# Shaping a minibinder for streptococcal DNA polymerase III gamma and tau

The target is a sequence from the gamma and tau subunits of Streptococcus DNA polymerase III.

Target sequence: MRVQIMNQFKRKSHEYKAIKRYWKLIQQDSHKLSDKRFYRPTFRMHLTNKEILDKLLSYSEDLKDHYHLYQLLLFHFQNKNPKKFFGLIEDNLKKIHPLF

Starting binder sequence: SFEEYRRAALEVFDKPANPIHDIMVSPAAAIAASAADDDDDDDDDADNDVAANLRVIEEHEQQHREMRRFLEEILEEVEAELRRRRRRRRRHHQ

Co-folded model of the target and the binder:
């Protein structure tokens, strides 16, 4: 099944290949990302995992927005704060369906 | 209706958090995603540990399920409060 975010990019493009290869960085908690710098042939640069993530998020505003929303939701869930967790859901729901 | 509201709220949570999740949690889904690609790149990450990668995917899936359940419980409480408000309104009109 195709990821909706991946459909924004041409197949065989640099952005498509980078997101596909490094998608697991998007799935991790942000504080668990390694600071170790290695050469990354995909980018032809020496980069940390955090720097790769920043590049991926720069390719798509939708991906960037979804990543930040998910990390905030995770934070409030881990702190068992239903008011703030649901508040984020409501704020985003009102952007899509303002009459709710 | 509350059911429309409930579905929309769950969509806000499910849609952005879940697009790769279905692909990565089953070997068949992972194979299907790979089969759609014309990818000739070598693995350029040092020590790509398959077991560690699957654990990252599994942990993310578990967190997603727990967060979804948390939201479902919140929505049940919201629905219950709305039902209590409607009952108070009907008694007031009588």
């Amino acid at each position: 099944m195709r990821v909706q975010i991946m459909n924004q990019f041409k197949r065989k493009s640099h952005e498509y290949k980078a997101i596909k290869r490094y998608w697991k960085l998007i799935q991790q908690d942000s504080h668990k990302l390694s600071d170790k710098r290695f050469y990354r042939p995909t980018f032809r640069m020496h980069l940390t995992n955090k720097e790769i993530l920043d590049k991926l998020l720069s390719y798509s505003e939708d991906l960037k927005d979804h990543y930040h929303l998910y990390q905030l939701l995770l934070f409030h869930f881990q702190n068992k704060n239903p008011k703030k967790f649901f508040g984020l859901i409501e704020d985003n729901l009102k952007k899509i369906h303002p009459l709710f | 209706s509350f059911e429309e509201y409930r579905r929309a709220a769950l969509e806000v949570f499910d849609k952005p958090a879940n697009p790769i999740h279905d692909i990565m949690v089953s070997p068949a889904a992972a194979i299907a995603a790979s089969a759609a690609d014309d990818d000739d790149d070598d693995d350029d990450d040092a020590d790509n540990d398959v077991a560690a990668n699957l654990r990252v995917i599994e942990e993310h899936e578990q967190q997603h399920r727990e967060m979804r359940r948390f939201l479902e419980e919140i929505l049940e409480e919201v629905e219950a409060e709305l039902r209590r408000r409607r009952r108070r309104r009907r008694r007031h009109h009588q």

All structures and binding outcomes here come from computation rather than experiment.

## Round 1: V56T/Q63R/F70Q

Incorporating V56T/Q63R/F70Q is predicted to reduce affinity sharply, leaving no reliable binding mode. All three swaps lie in the binder's second helix. V56 and Q63 only graze the target, whereas F70 nestles among target F77, K80, P82 and F85. Trading that ring for a polar amide is the likeliest cause, though the swaps are not tested separately. The starting design remains the template for the next round.

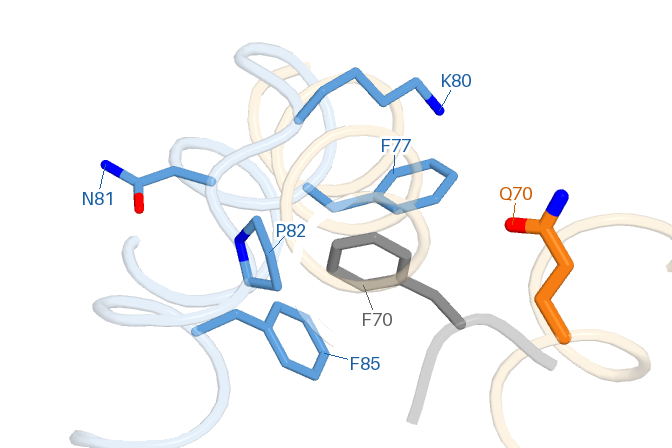
F70Q overlaid on the template's pose, with the old side chain gray, the new one orange, and target residues including F77, K80, P82 and F85 blue. Dashes in these pictures mark polar contacts in a single prediction; the text goes by what most predictions agree on, which may be fewer bonds.

## Round 2: E4W/L71W/V78M

In the presence of E4W/L71W/V78M, modelled binding appears greatly diminished, and the binder cannot be placed with confidence. In the template, first-helix E4 brushes target F100. On the second helix, L71 fits against target F85, F86 and I89, and V78 meets F86. Both second-helix positions stay hydrophobic, so shape may be the difficulty: an indole could be too large for the leucine's place. The swaps are dropped.

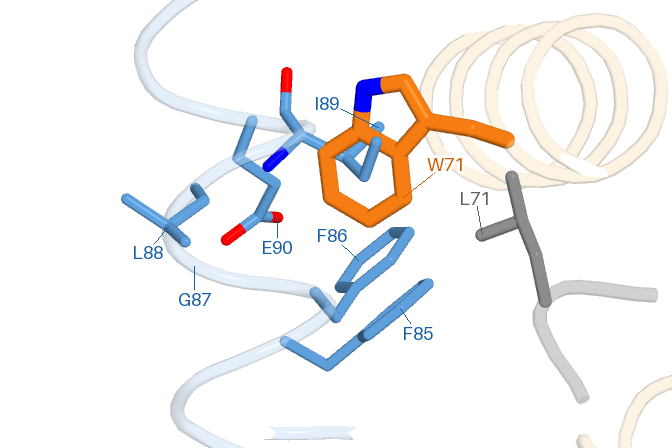
L71W overlaid on the template's pose, beside target F85, F86 and I89.

## Round 3: F13N/I20M/N53M

In the F13N/I20M/N53M variant, the predicted interaction is severely weakened, and the template stands. Beforehand, first-helix F13 and I20 rest against target F85 and Q27 respectively, while second-helix N53 skims target K24. Afterwards no dependable complex emerges. Putting a small polar asparagine where aromatic rings met is a plausible cause, but either methionine may contribute.

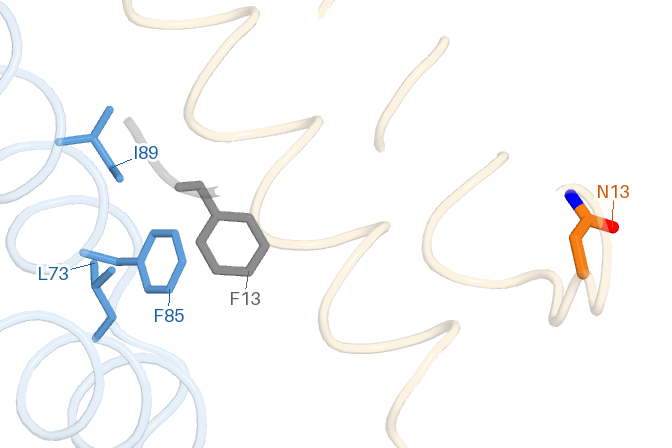
F13N overlaid on the template's pose, near target L73, F85 and I89.

## Round 4: Q63K/H64A/L71W

Modelling suggests that, upon Q63K/H64A/L71W, the binder loses much of its affinity and has no trustworthy placement. Of these second-helix residues, Q63 makes only glancing contacts and H64 no lasting ones, while L71 lies against target F85, F86 and I89. L71W has now accompanied a large loss with different partners, which strengthens the suspicion of crowding without proving it. None of the swaps is kept.

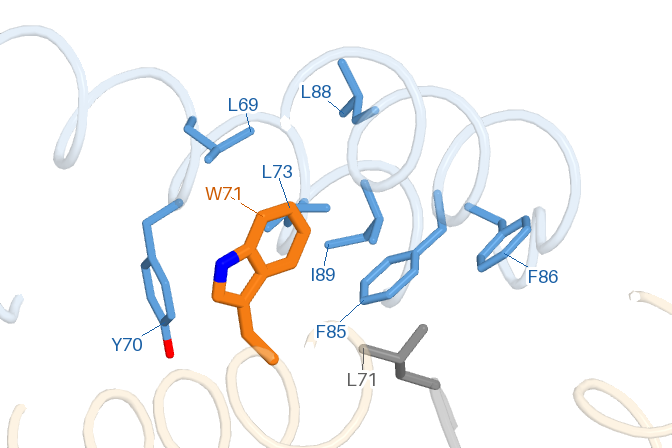
L71W overlaid on the template's pose, with target L73, F85, F86 and I89.

## Round 5: D44E

The binder bearing D44E is predicted to engage the target about as tightly as the template does. In the binder's acidic loop, D44 hydrogen-bonds to target Y22. The longer glutamate keeps the charge but finds no regular partner, while binder D47 gains a backbone hydrogen bond with target K24. The loop seems to trade one polar contact for another, and D44 stays.

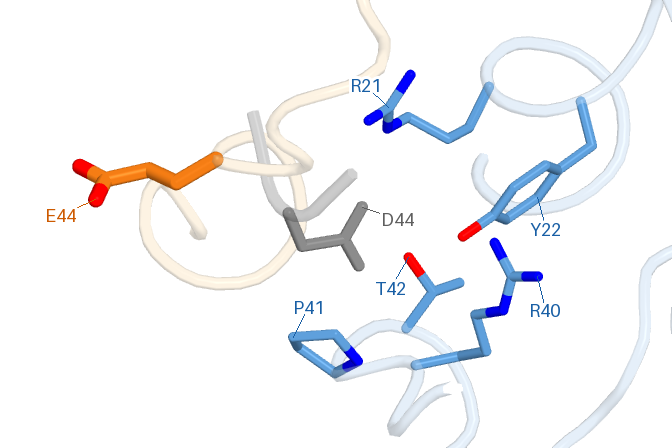
D44E with target R21, Y22 and R40.

## Round 6: I23N

What I23N does, in the model, is reduce binding drastically, so that no credible complex forms. First-helix I23 only grazes target V3 in the template, and this contact does not explain so large an effect. Asparagine is more polar than isoleucine and poorly suited to a helix, either of which could matter. The lone swap does show that the position is sensitive, and I23 is retained.

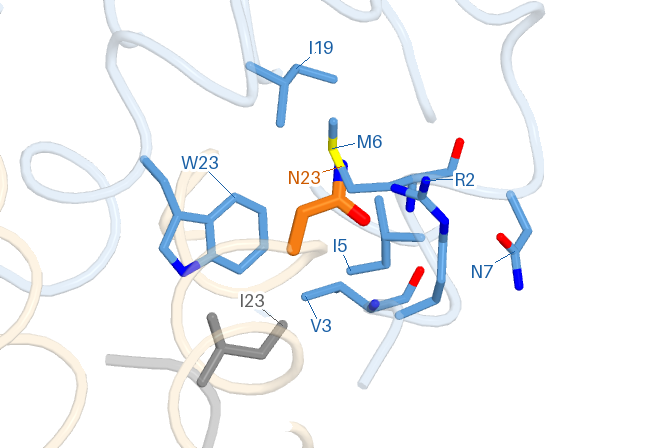
I23N overlaid on the template's pose, near target V3, I5, M6 and I19.

## Round 7: P27A

Incorporating P27A is predicted to boost affinity. P27, in the first helix, has no persistent partner, but alanine there lies against target W23. Nearby, binder D22 gains packing and a salt bridge with target R2, and binder I23 reaches target I19. Contacts from binder H60 to target Q27 and from binder M67 to target F85 are lost.

Proline lacks the backbone amide hydrogen that a regular helix needs, so its removal may let this whole stretch settle against the target. The P27A design becomes the template.

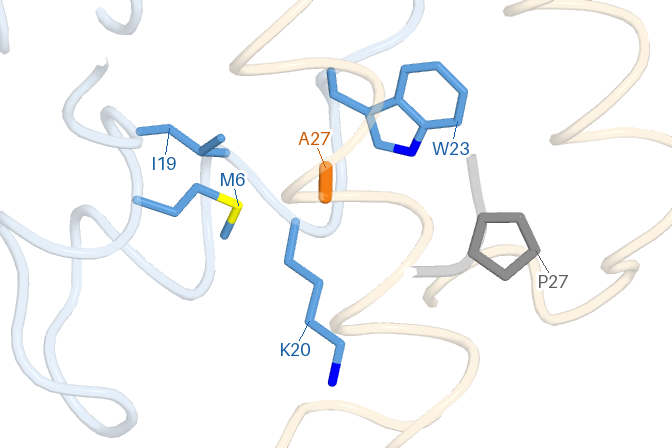
P27A with the old binder overlaid on the new pose, beside target M6, I19, K20 and W23.

## Round 8: A46Q/N53Q/H60L

In the presence of A46Q/N53Q/H60L, predicted binding appears much diminished, and the binder's position becomes uncertain. Loop residue A46 is marginal to the template's interface. On the second helix, however, N53 leans on target W23 and hydrogen-bonds to K24, while H60 meets target Y70. A longer amide could misplace the hydrogen bond, and leucine gives up a flat ring beside the tyrosine. These effects cannot be separated, and the set is discarded.

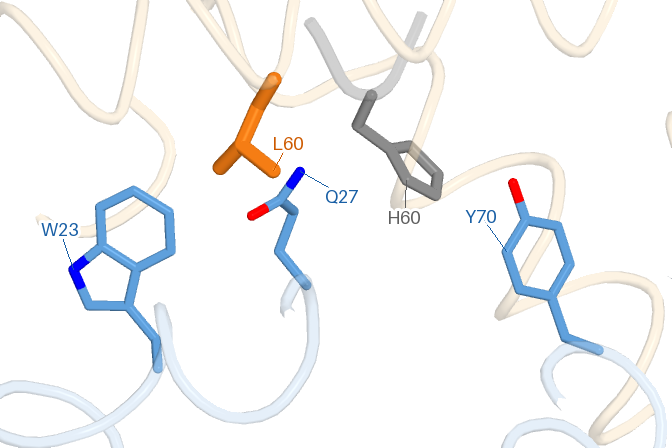
H60L overlaid on the template's pose, with target W23, Q27 and Y70.

## Round 9: D41R

In the D41R variant, the computed interaction is essentially preserved. Loop residue D41 makes only slight contact with target K17, and arginine makes none that lasts. Even a charge reversal passes with little effect, presumably because this side chain is peripheral. The template keeps D41.

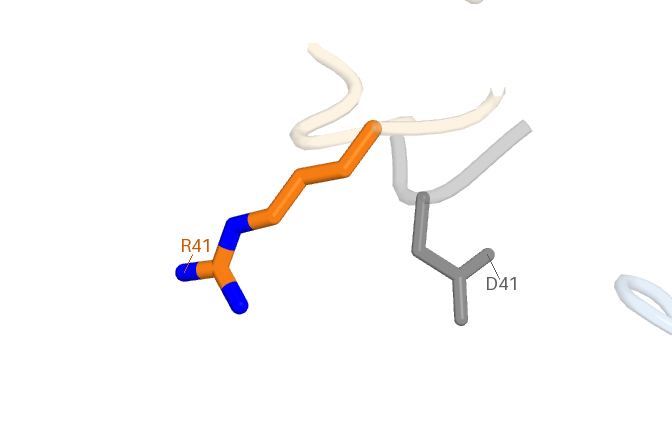
D41R with the old binder overlaid on the new pose and no target residue close enough to draw.

## Round 10: I20D/I31W/M67G

Modelling suggests that, upon I20D/I31W/M67G, the binder suffers a large loss of affinity, with no convincing bound arrangement. In the template's first helix, I20 contacts target I26 and Y70, and I31 lies along target K20. Second-helix M67 spans target Y70, L73, L74 and F77.

Each swap carries a plausible cost. Aspartate brings charge to a nonpolar contact, tryptophan adds bulk, and glycine removes a well-seated side chain while loosening the helix. All are left behind.

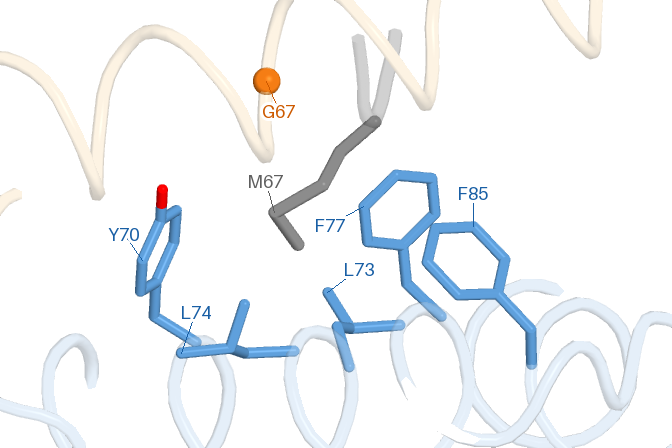
M67G overlaid on the template's pose, facing target Y70, L73, L74 and F77.

## Round 11: A9M/D42N/A46W

The binder bearing A9M/D42N/A46W is expected to engage the target about as tightly as the template does. First-helix A9 scarcely reaches target I89 and L93, whereas methionine presses against both, as well as F86 and E90. In the loop, W46 settles on target R21 and N42 remains peripheral.

Binder F13 and M67 also gain contact with target I89 and F85 respectively, while binder D22 loses its packing against target R2. The contacts do not explain why the added packing brings no net benefit. The template is unchanged.

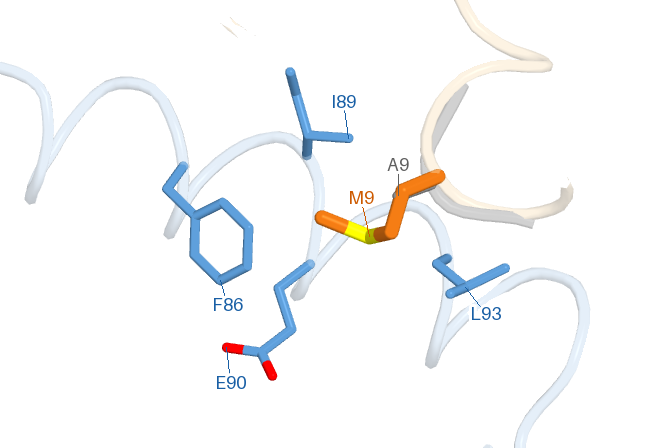
A9M with target F86, I89, E90 and L93.

## Round 12: N18Q

What N18Q does is leave predicted binding much as it is. First-helix N18 lies against target R2, and the longer glutamine does not maintain that contact. It therefore seems to contribute little, and the swap is not adopted.

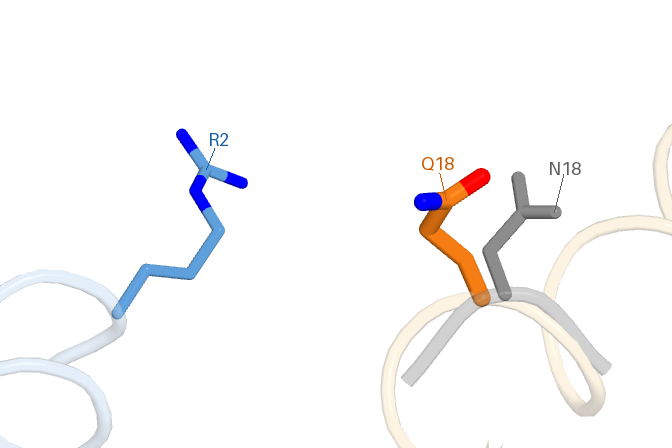
N18Q beside target R2.

## Round 13: Y5Q/I23T/D40A

Incorporating Y5Q/I23T/D40A is predicted to reduce affinity. First-helix Y5 sets its ring against target F86, L93 and F100 and hydrogen-bonds to E90, and glutamine does neither. Binder I23, by now seated among target I5, I19 and I26, gives way to a threonine that meets target W23 instead. In the loop, D40A removes a salt bridge to target K20.

The binder shifts, its V12 leaving target N92 and L93 and its P16 leaving target H66, although binder H60 and M67 regain target Q27 and F85. Lost hydrophobic anchoring is a reasonable reading, but no single swap can be blamed. The template stands.

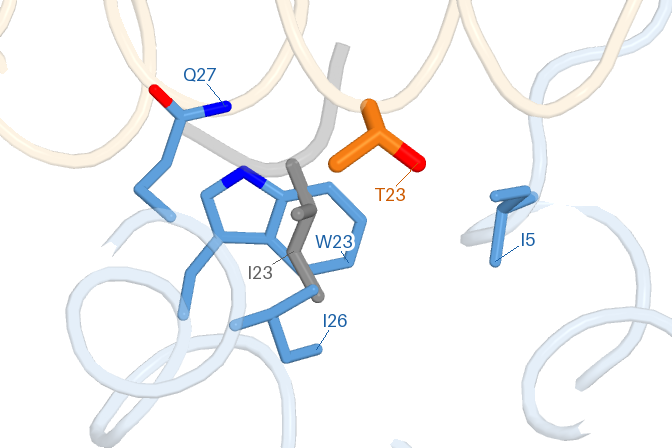
I23T with the old binder overlaid on the new pose, near target I5, W23, I26 and Q27.

## Round 14: E4K/E66K/L71N

In the presence of E4K/E66K/L71N, computed binding appears severely diminished, and no well-defined complex remains. In the template, E4 skims target F100, second-helix E66 rests on target F77, and L71 covers target F85, F86 and I89. Asparagine is a poor match for that nonpolar patch. Together with the L71W variants, this suggests that position 71 needs both moderate size and hydrophobicity, though the charge reversals may also matter. The swaps are rejected.

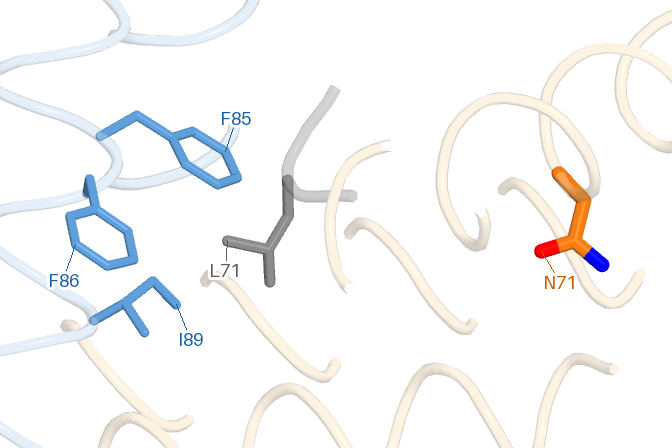
L71N overlaid on the template's pose, facing target F85, F86 and I89.

## Round 15: P16V/D45E/H60F

In the P16V/D45E/H60F variant, the predicted interaction is strengthened. First-helix V16 keeps the proline's contacts with target H66 and L69 and adds Y70. Loop residue E45 stays against target R21 and adds a backbone hydrogen bond to it. Second-helix F60 holds target Y70 and also reaches Q27. Elsewhere, binder F13 meets target Y70, and binder D37 forms a salt bridge with target R11.

A fuller hydrophobic enclosure of target Y70 may underlie the gain, although no swap is isolated. All three join P27A in the new template.

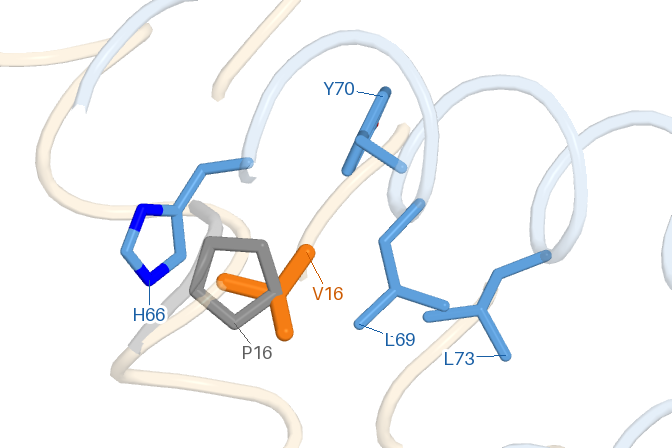
P16V with target H66, L69, Y70 and L73.

## Round 16: I23L/S34R/D43I

Modelling suggests that, upon I23L/S34R/D43I, the binder roughly retains its affinity. Like isoleucine, L23 fits among target I5, I19, I26 and L63. Set beside the asparagine and threonine variants, this suggests that nonpolar bulk matters more here than exact branching.

First-helix S34R forfeits a hydrogen bond to target K20, while loop residue I43 finds target R21. Binder D47 moves its salt bridge from target K24 to R21, and binder F13 and I20 pick up target I89 and Y67 respectively. Gains and losses may cancel, and the template is kept.

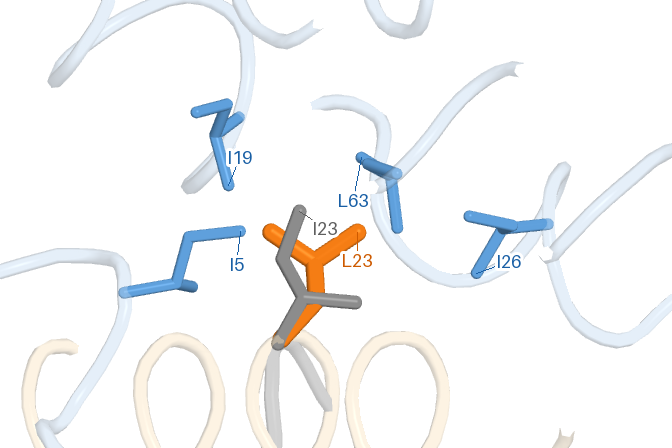
I23L among target I5, I19, I26 and L63.

## Round 17: P19S

The binder bearing P19S is predicted to engage the target about as tightly as the template does. First-helix P19 rests against target H66, and serine keeps that contact while adding a hydrogen bond. Binder K15 also reaches this histidine, but binder I23 slips from target I19 and I26, perhaps offsetting the gain. Removing a helical proline is thus no guarantee of improvement, and P19 stays.

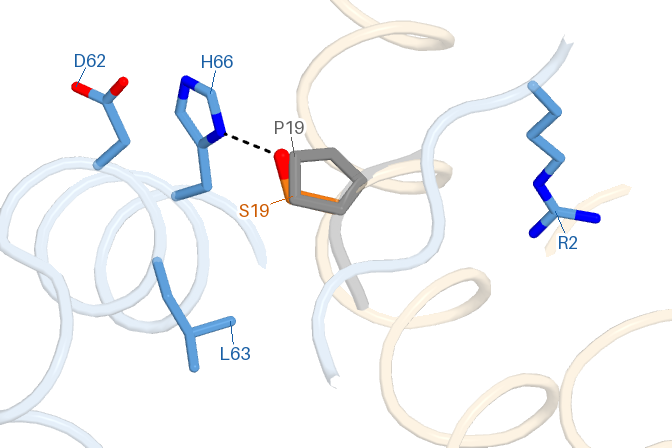
P19S with target R2, D62, L63 and H66.

## Round 18: M24W

What M24W does, by prediction, is reduce binding. First-helix M24 lies against target W23 and Q27. Tryptophan keeps both contacts and adds a hydrogen bond to the backbone of target W23.

The cost seems to arise further away, where binder F13 loses target Y70, binder V16 loses target H66, and binder D37 loses its salt bridge to target R11. New contacts from binder F13 and D22 to target I89 and Q4 apparently do not compensate. The rigid indole may nudge the helix out of its fit, and M24 is retained.

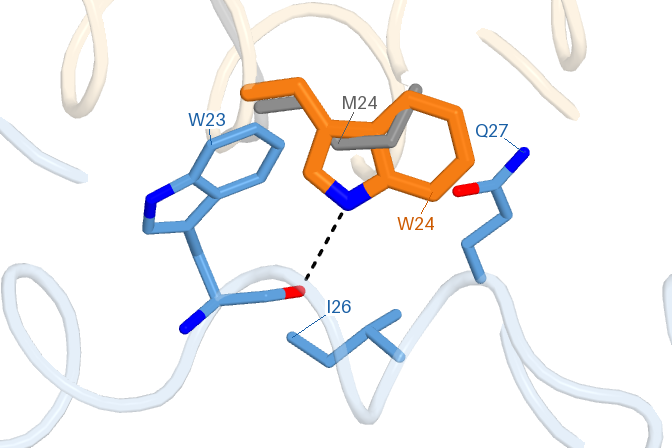
M24W beside target W23, I26 and Q27.

## The resulting design and the target's preferences

The best design overall is P16V/P27A/D45E/H60F, which has a confidently modelled interface and is predicted to bind far better than the starting binder.

Final binder sequence: SFEEYRRAALEVFDKVANPIHDIMVSAAAAIAASAADDDDDDDDEADNDVAANLRVIEEFEQQHREMRRFLEEILEEVEAELRRRRRRRRRHHQ

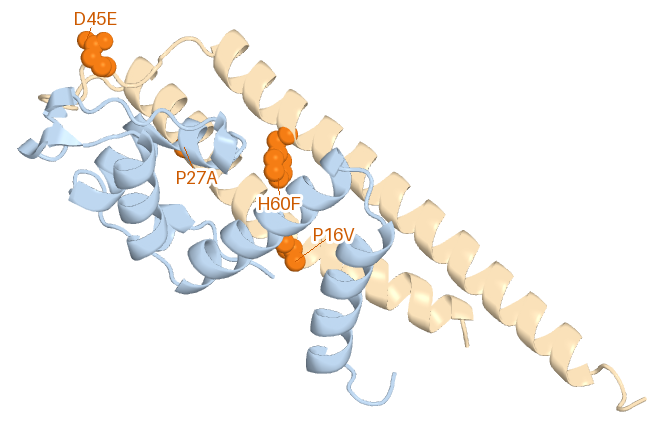
The whole final complex, with the target pale blue, the binder pale orange and the side chains that differ from the start as orange spheres.

The predictions favor a binder whose two helices cover a long, largely hydrophobic surface. Over the target stretch from L73 to F100, they favor aromatic residues at binder positions 5, 13 and 70, methionine at 67 and leucine at 71, supported by V12, I74, L75 and V78. Around target Y70, the preferred design places V16, I20 and F60 alongside F13 and M67. Most of these assignments rest on contacts and combined swaps.

Single swaps give firmer evidence near target I19, W23 and I26. There the predictions favor alanine over proline at binder position 27, methionine over tryptophan at 24, and isoleucine over asparagine at 23, where leucine also appears acceptable as part of a combined change.

Polar contacts complete the interface. Binder D22, D37 and D47 pair with target R2, R11 and K24, while binder S34, E45 and N53 hydrogen-bond to target K20, R21 and K24. Loop positions 41 to 44 tolerate the changes tried there.

The predictions argue against polar residues or glycine at the hydrophobic anchors, and against tryptophan at binder position 24 and probably 71. They favor added contacts only when the fit of the whole interface improves with them.